Substitutions in a minibinder against an RNase H type-1 domain-containing protein

The target was an RNase H type-1 domain-containing protein from Chloroflexota.

Target sequence: MMTLLLLQVDGTPGTMPRGIAGLGIVVRSATGAVLAWSCERAPAMSNNEAEYQAVIAGLMFVIRHYPGSRVRCLTDSRIVVDQLAGRHAVRAAVLQPLHMRAQELVRQHGRVTFLAIPRELNRLADALAWEALDGRDWLACAVNRHHAM

Starting binder, the initial baseline: MKNIFIAIDVEDAKDPEKFSGIVLFDLIAEDGVSEEEVRKKVTDKFEKNGYKIKKMAVSDLDEGDDASPESRVFYNSSKEELKAFLDSLLA

Folding the sequences together gives this model.
């Protein structure tokens, strides 16, 4: 029986314009216990692109490791949440393919909702996103995975 | 009834280095309960149990986002019921 998972994500392009964002992914049980985490990198030129890439990476992670789960995705980007929930249009051309990819993953997984949370309450995902940019060993960041019990 | 998501940054009131962290849970409340009333009841409960709240987010959940089966109803509960709820979440 699959329960609710909380999927916290954050993406940061860092402090330098280099076209790469760090992505932090945290999967928690419904009661908040950390079940799994990941640090990744993806192409991004802006904060909004980085946040979309984090959502995409997080959804791919739960599709792979927690199929059939109900997912509540938490991010500190209100704009991305409102666009994914259908409350706002995606007017920026660069964001449209990322939005389409995220929606495709939502359809593939099923049972996905989105909430915006304050940045202060997303600090573990933020720290993982920064670790992805500053870390030397990407394999160490990517190998710490956990299966639902 | 409405489903409410609570996210809280908490620390031990006497010794923040002993414990600090993020607490996440769902509540089920009557439609007429205000956000202010939810914030007050949750804050009072955490403070009574020796925690200080540094930041709290209260979000109404959309109809498609049901409360977790492990959630508890937060509705004018007695002091003893709220304490038991928090004890189970904070243990």

All structures and binding outcomes described here were predicted by computation rather than measured.

The first variant was F5Y+A7M+D65E. On the binder's first strand, Phe5 lay against target Leu74 and Leu115, and Ala7 grazed target Leu121. Loop residue Asp65 formed salt bridges with target Arg70 and Arg72 and a hydrogen bond to Thr113. Predicted binding was weaker, and no reliable pose emerged. All three side chains had grown, so crowding was plausible, but their effects could not be separated.

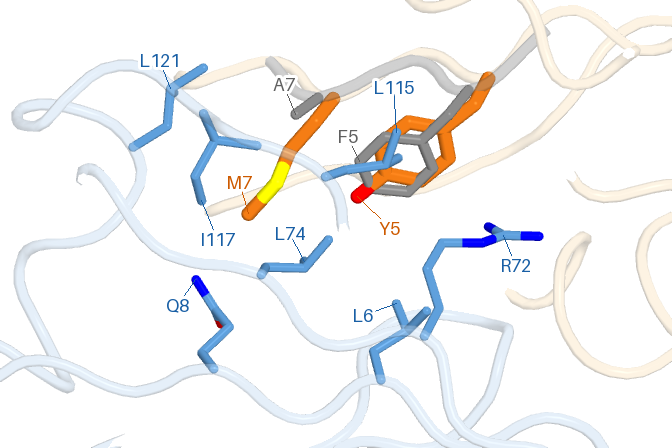
F5Y and A7M laid onto the baseline pose, with old side chains in gray, new ones in orange, and target residues including Leu74, Leu115 and Leu121 in blue. Each close-up shows one of several predicted models, with close polar atoms joined by dashes; the description keeps to bonds found in a majority of the models.

E37T replaced a glutamate in the binder's first helix that had no consistent contact with the target. Predicted binding was essentially unchanged, and the substitution was not kept. Thr37 also stayed out of the interface, which probably explained the tolerance, although binder Leu24 picked up a contact with target Gly32.

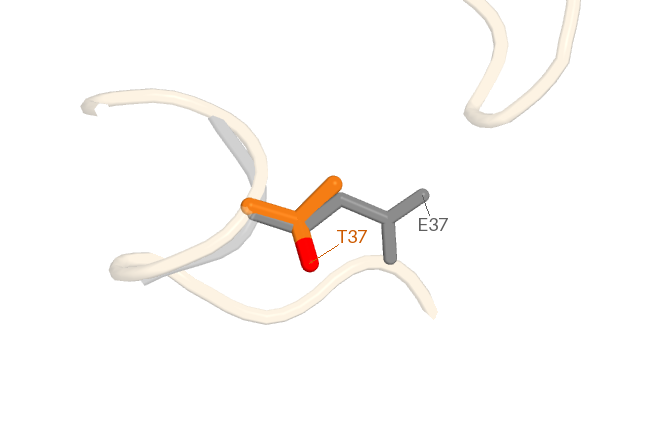
E37T, with no target residue near enough to be drawn.

In K55H+D66Q+P69Q, two of the replaced binder residues had met the target. Lys55, on the third strand, rested against target Pro118 and Leu121, and loop residue Asp66 made backbone hydrogen bonds with target Arg70 and Arg72. Pro69 had no lasting contact. The combination was predicted to destabilize the complex, and the binder could not be placed with confidence. Histidine may have lacked the reach of lysine, or the loop may have loosened without its proline.

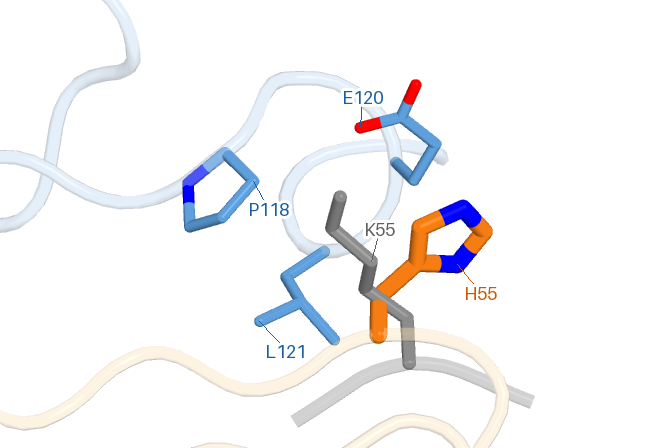
K55H beside target Pro118, Glu120 and Leu121.

K79D reversed a charge in the binder's second helix, where Lys79 did not engage the target. It made little difference to predicted binding, and the baseline stood. Asp79 found no partner either, suggesting that charge at this position mattered little to the interface.

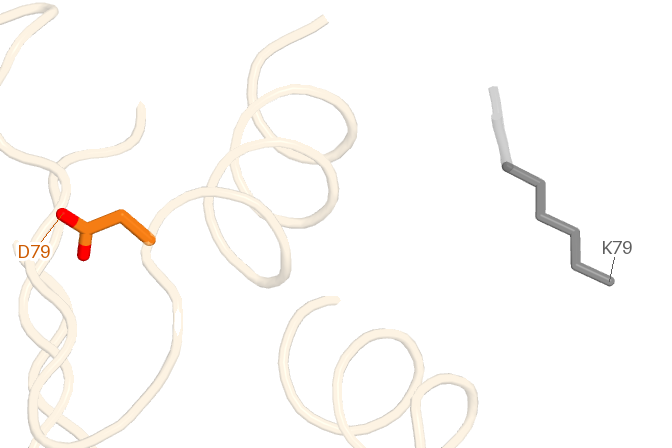
K79D, with the baseline binder laid onto the variant's pose and no target residue within drawing range.

G21E+I22W+D65E combined two substitutions on the binder's second strand with a longer acid in the loop. Gly21 had brushed target Arg123, Ile22 had lain against Leu121 and Arg123, and Asp65 had paired with Arg70 and Arg72. The result was weaker predicted binding, with no dependable pose. The added bulk may have obstructed the strand, though D65E, shared with the first variant, could also have contributed.

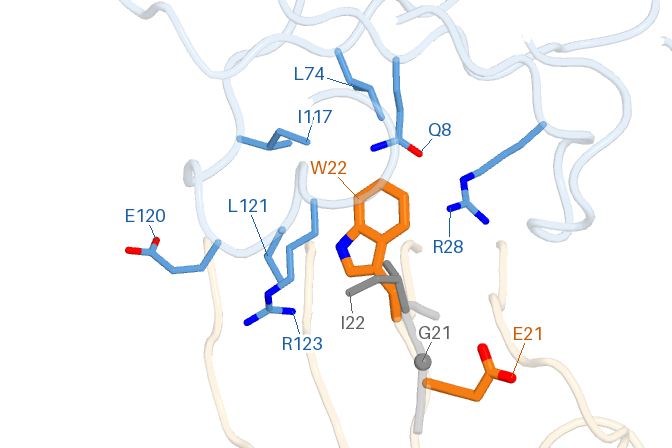
I22W and G21E near target residues including Arg28, Leu121 and Arg123.

F5P removed the binder's aromatic ring from target Leu74 and Leu115. On its own, this substitution was predicted to destabilize the complex, leaving no well-defined arrangement of the two chains. Proline lacks a backbone amide hydrogen and fits poorly within a sheet, so it probably disturbed the first strand as well as giving up hydrophobic contact.

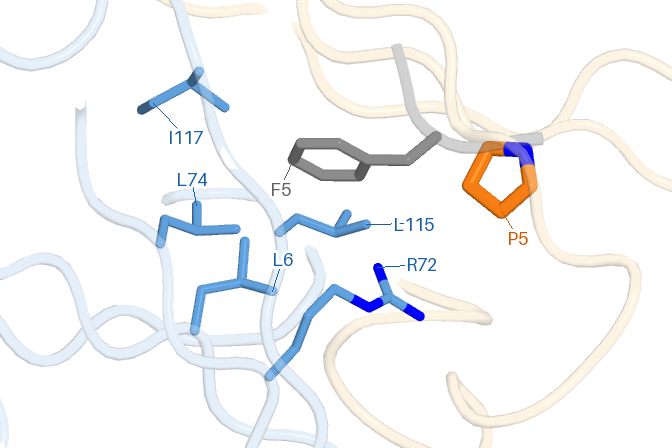
F5P laid onto the baseline pose, facing target Leu6, Arg72, Leu74, Leu115 and Ile117.

In L24F+K45L+S71A, only one replaced residue had been in steady contact: Leu24, on the binder's second strand, touched target Leu6. Lys45 lay in the first helix and Ser71 in a loop. Predicted binding was much stronger, and all three substitutions entered the new baseline. Phe24 retained target Leu6 and also reached Arg28, Gly32 and Leu74, while Leu45 and Ala71 stayed clear of the target. The broad ring probably covered a patch that leucine had only partly filled. That made L24F the likeliest contributor, although it was not tested alone.

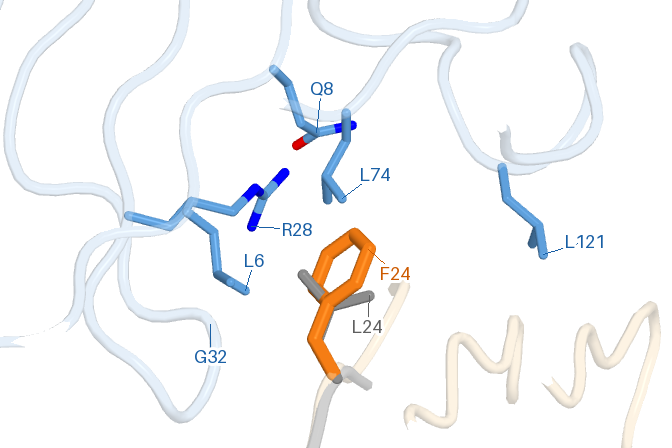
L24F among target residues including Leu6, Arg28, Gly32 and Leu74.

D26E added one methylene group to Asp26, a second-strand binder residue that formed a salt bridge with target Arg72. Compared with the new baseline, predicted binding was weaker. Glu26 kept the bridge, but binder Asp65 lost its bridge to target Arg70 and its packing against Arg72, and target Leu115 exchanged binder Ser59 for Leu61. The longer acid seemed to preserve its own pairing at the expense of its neighbors, so conserving charge was not enough.

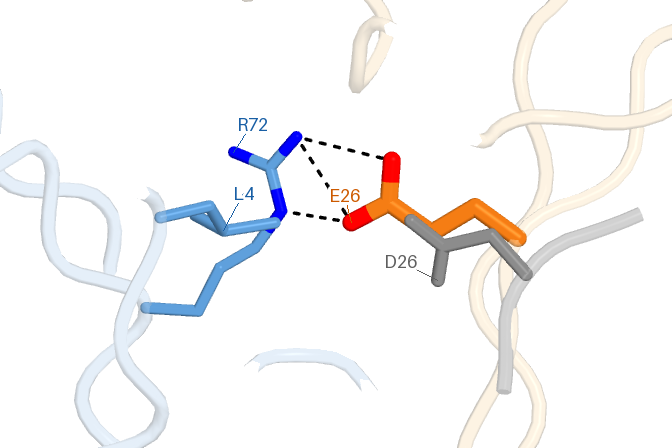
D26E beside target Leu4 and Arg72.

S68V altered a binder loop serine that had only skimmed target Leu4, Ala30 and Arg70. The substitution was predicted to destabilize the complex severely, and no trustworthy pose remained. Such light contacts did not explain so large a loss. Valine branches close to the backbone and may have been incompatible with the shape of the loop that also carried Asp65 and Asp66.

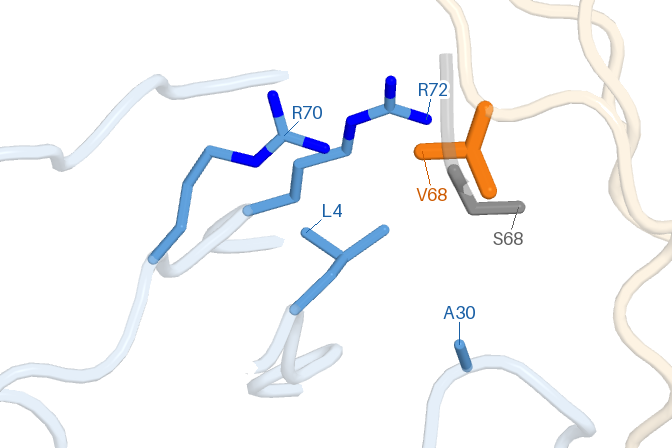
S68V with target Leu4, Ala30, Arg70 and Arg72.

F24E put an acid in place of the binder ring that covered target Leu6, Arg28, Gly32 and Leu74. Predicted binding became far weaker, and the binder had no settled position. Although Arg28 offered a possible charge partner, burying a carboxylate beside two leucines was probably too costly. This patch appeared to need a nonpolar surface.

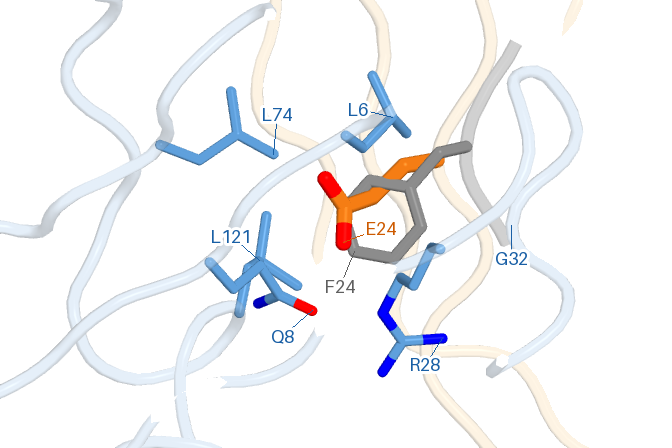
F24E laid onto the baseline pose, near target residues including Leu6, Arg28, Gly32 and Leu74.

I22W, this time alone, enlarged the second-strand binder residue that sat against target Leu121 and Arg123. A large destabilization of the complex was predicted. Trp22 kept target Arg123 and reached Arg28 and Leu124, but it left Leu121, and binder Phe24 lost its contact with target Leu74. The indole was apparently too large for the isoleucine's place, and its new contacts did not make up for the packing it displaced.

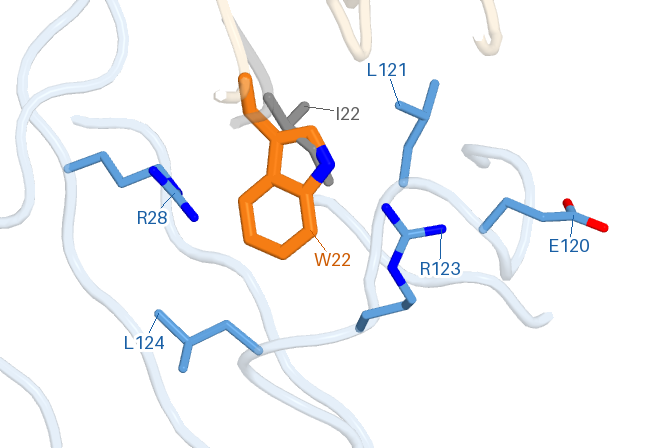
I22W with target Arg28, Glu120, Leu121, Arg123 and Leu124.

V23I+F25L+L89E changed both strand neighbors of binder Phe24 and a residue in the second helix. Val23 had no regular target contact, Phe25 lightly touched target Ala30, and Leu89 leaned on target Thr31. Predicted binding was much weaker. Glu89 still met Thr31, while Ile23 and Leu25 made no steady contact. These small differences did not account for the result, which may instead have reflected disturbed packing within the binder.

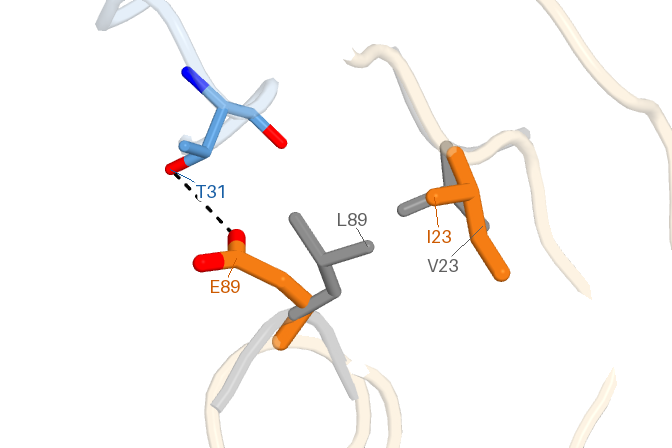
L89E and V23I with target Thr31.

F5Y+L61W+L89Q affected three binder residues at the interface. In this baseline Phe5 contacted target Leu6, Arg72, Leu74 and Leu115, loop residue Leu61 lay along Arg72, and Leu89 met Thr31. Together the substitutions were predicted to destabilize the complex greatly, and no convincing pose was found. A tyrosine hydroxyl among leucines could have been unfavorable both here and in the first variant, but the bulk of Trp61 or the polarity of Gln89 could equally have mattered.

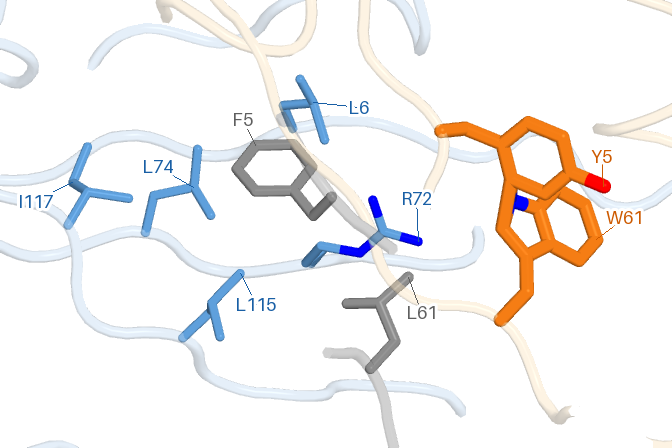
F5Y and L61W laid onto the baseline pose, opposite target Leu6, Arg72, Leu74, Leu115 and Ile117.

F24M+D65N+S77R exchanged the binder's ring on the Leu6 patch for a flexible chain and neutralized Asp65, the partner of target Arg70, Arg72 and Thr113. Binder Ser77, in a loop, had no persistent contact. This variant had weaker predicted binding. Met24 held target Leu6, Arg28 and Leu74 but not Gly32. Neither Asn65 nor Arg77 engaged the target, though binder Ala67 gained a backbone hydrogen bond with target Arg70. Methionine seemed a partial stand-in for the ring, and the lost salt bridges may have accounted for some or all of the decline.

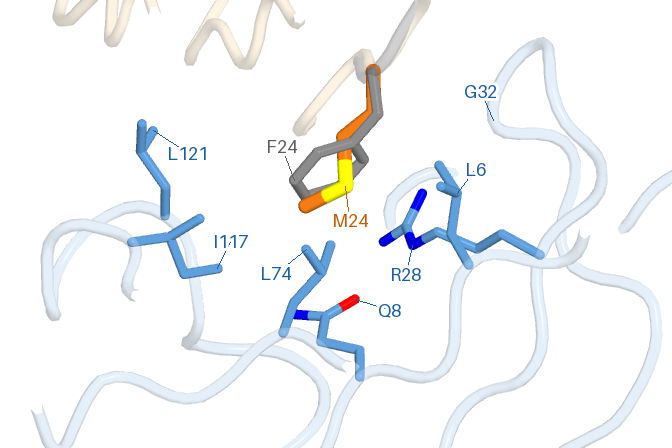
F24M, with the baseline binder laid onto the variant's pose, near target residues including Leu6, Arg28, Gly32 and Leu74.

F5E+D66Y+L89Q replaced binder Phe5, which lay among the target's leucines, and Leu89, which touched target Thr31. It also removed Asp66, which in this baseline had a salt bridge to target Arg111 besides its backbone hydrogen bonds with Arg70 and Arg72. Far weaker binding was predicted, with the placement of the binder left uncertain. A charge facing the leucines was a likely cause, though the other substitutions could not be excluded.

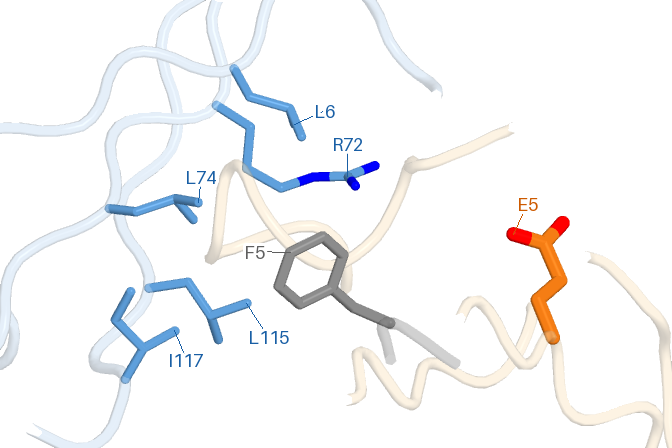
F5E laid onto the baseline pose, beside target Leu6, Arg72, Leu74, Leu115 and Ile117.

A7W+V23L+D65S enlarged binder Ala7, which just reached target Leu121, and altered the noncontacting Val23. It also removed the Asp65 carboxylate from target Arg70, Arg72 and Thr113. The complex was predicted to be strongly destabilized, and no pose was reliable enough to show new contacts. Tryptophan may not have fitted in an alanine's space, and serine could not have supplied the salt bridges.

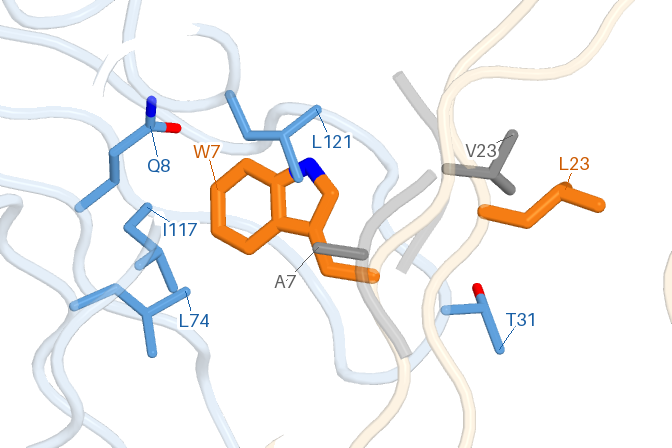
A7W and V23L with target Gln8, Thr31, Leu74, Ile117 and Leu121.

S68D returned to the binder loop serine that lay at the edge of target Leu4, Ala30 and Arg70. The substitution was predicted to stabilize the complex and was carried into the baseline. Asp68 settled against target Leu4 and Ala30, and binder Ala71 also met Ala30. Binder Phe24 gained packing and a backbone-to-backbone hydrogen bond with target Thr31, while binder Ser59 lost target Leu115. Asp68 formed no salt bridge, so the benefit probably came from a loop conformation, accessible to aspartate but not valine, that seated the second strand more closely.

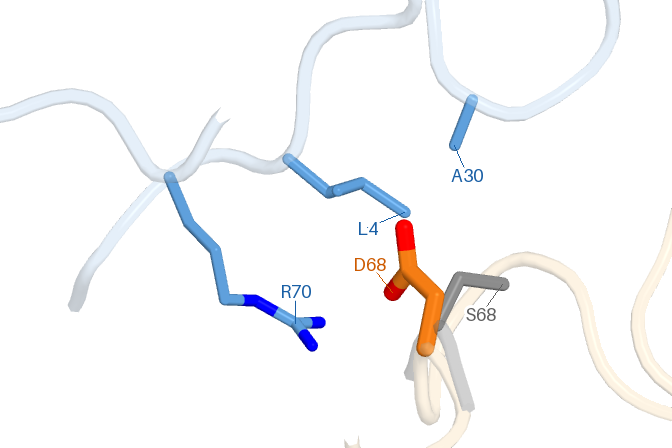
S68D beside target Leu4, Ala30 and Arg70.

F24V+K55R+D65N was built on that baseline. There, binder Phe24 contacted target Leu6, Arg28, Thr31 and Gly32, Lys55 lay across Pro118, Glu120 and Leu121, and Asp65 held Arg72 and Thr113. Predicted binding was very much weaker, and the chains adopted no clear arrangement. The loss exceeded that of the earlier variant containing Met24 and Asn65, as might be expected if valine was too short for the patch, but the baselines and accompanying substitutions differed.

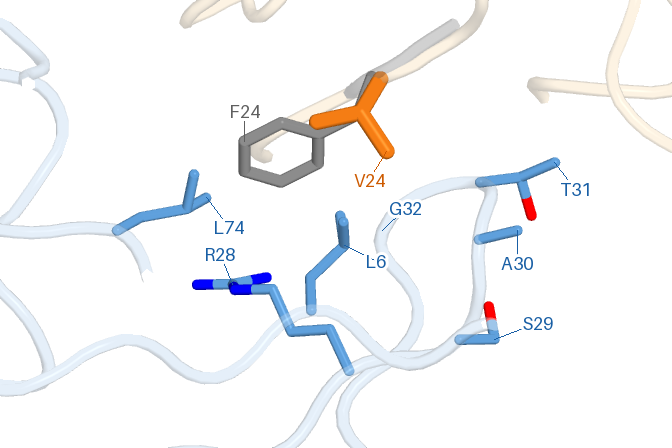
F24V among target residues including Leu6, Arg28, Thr31 and Gly32.

The best design overall was the starting binder with L24F+K45L+S68D+S71A. Its interface was modelled with confidence, and its predicted binding was much stronger than that of the start.

Final sequence: MKNIFIAIDVEDAKDPEKFSGIVFFDLIAEDGVSEEEVRKKVTDLFEKNGYKIKKMAVSDLDEGDDADPEARVFYNSSKEELKAFLDSLLA

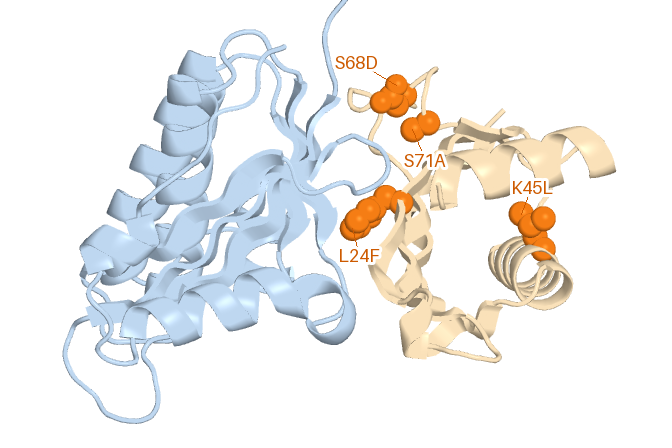
The whole final complex, with the target in pale blue, the binder in pale orange and the side chains that differ from the start as orange spheres.

Against this target, the predictions favored a binder sheet with closely fitted hydrophobic side chains: phenylalanine at position 5 against target Leu6, Leu74 and Leu115, phenylalanine at 24 against Leu6, Arg28, Thr31 and Gly32, and isoleucine at 22 against Leu121 and Arg123. Binder Lys55 and Ala57 covered target Pro118, and Leu89 met Thr31. Short acids bordered this surface, with binder Asp26 and Asp65 pairing with target Arg72, Asp9 with Arg123 and Asp62 with Arg87, although the latter two were never varied. In the loop, Asp66 supplied backbone hydrogen bonds, and aspartate was preferred at 68.

Single substitutions argued against proline at binder position 5, tryptophan at 22, an acid at 24, a longer acid at 26 and valine at 68. Combined variants suggested, less firmly, avoiding polar groups at 5 and 89, bulk at 7 and replacement of Asp65. The predictions thus favored a side chain of the right size at each site over a general increase in bulk or hydrophobicity.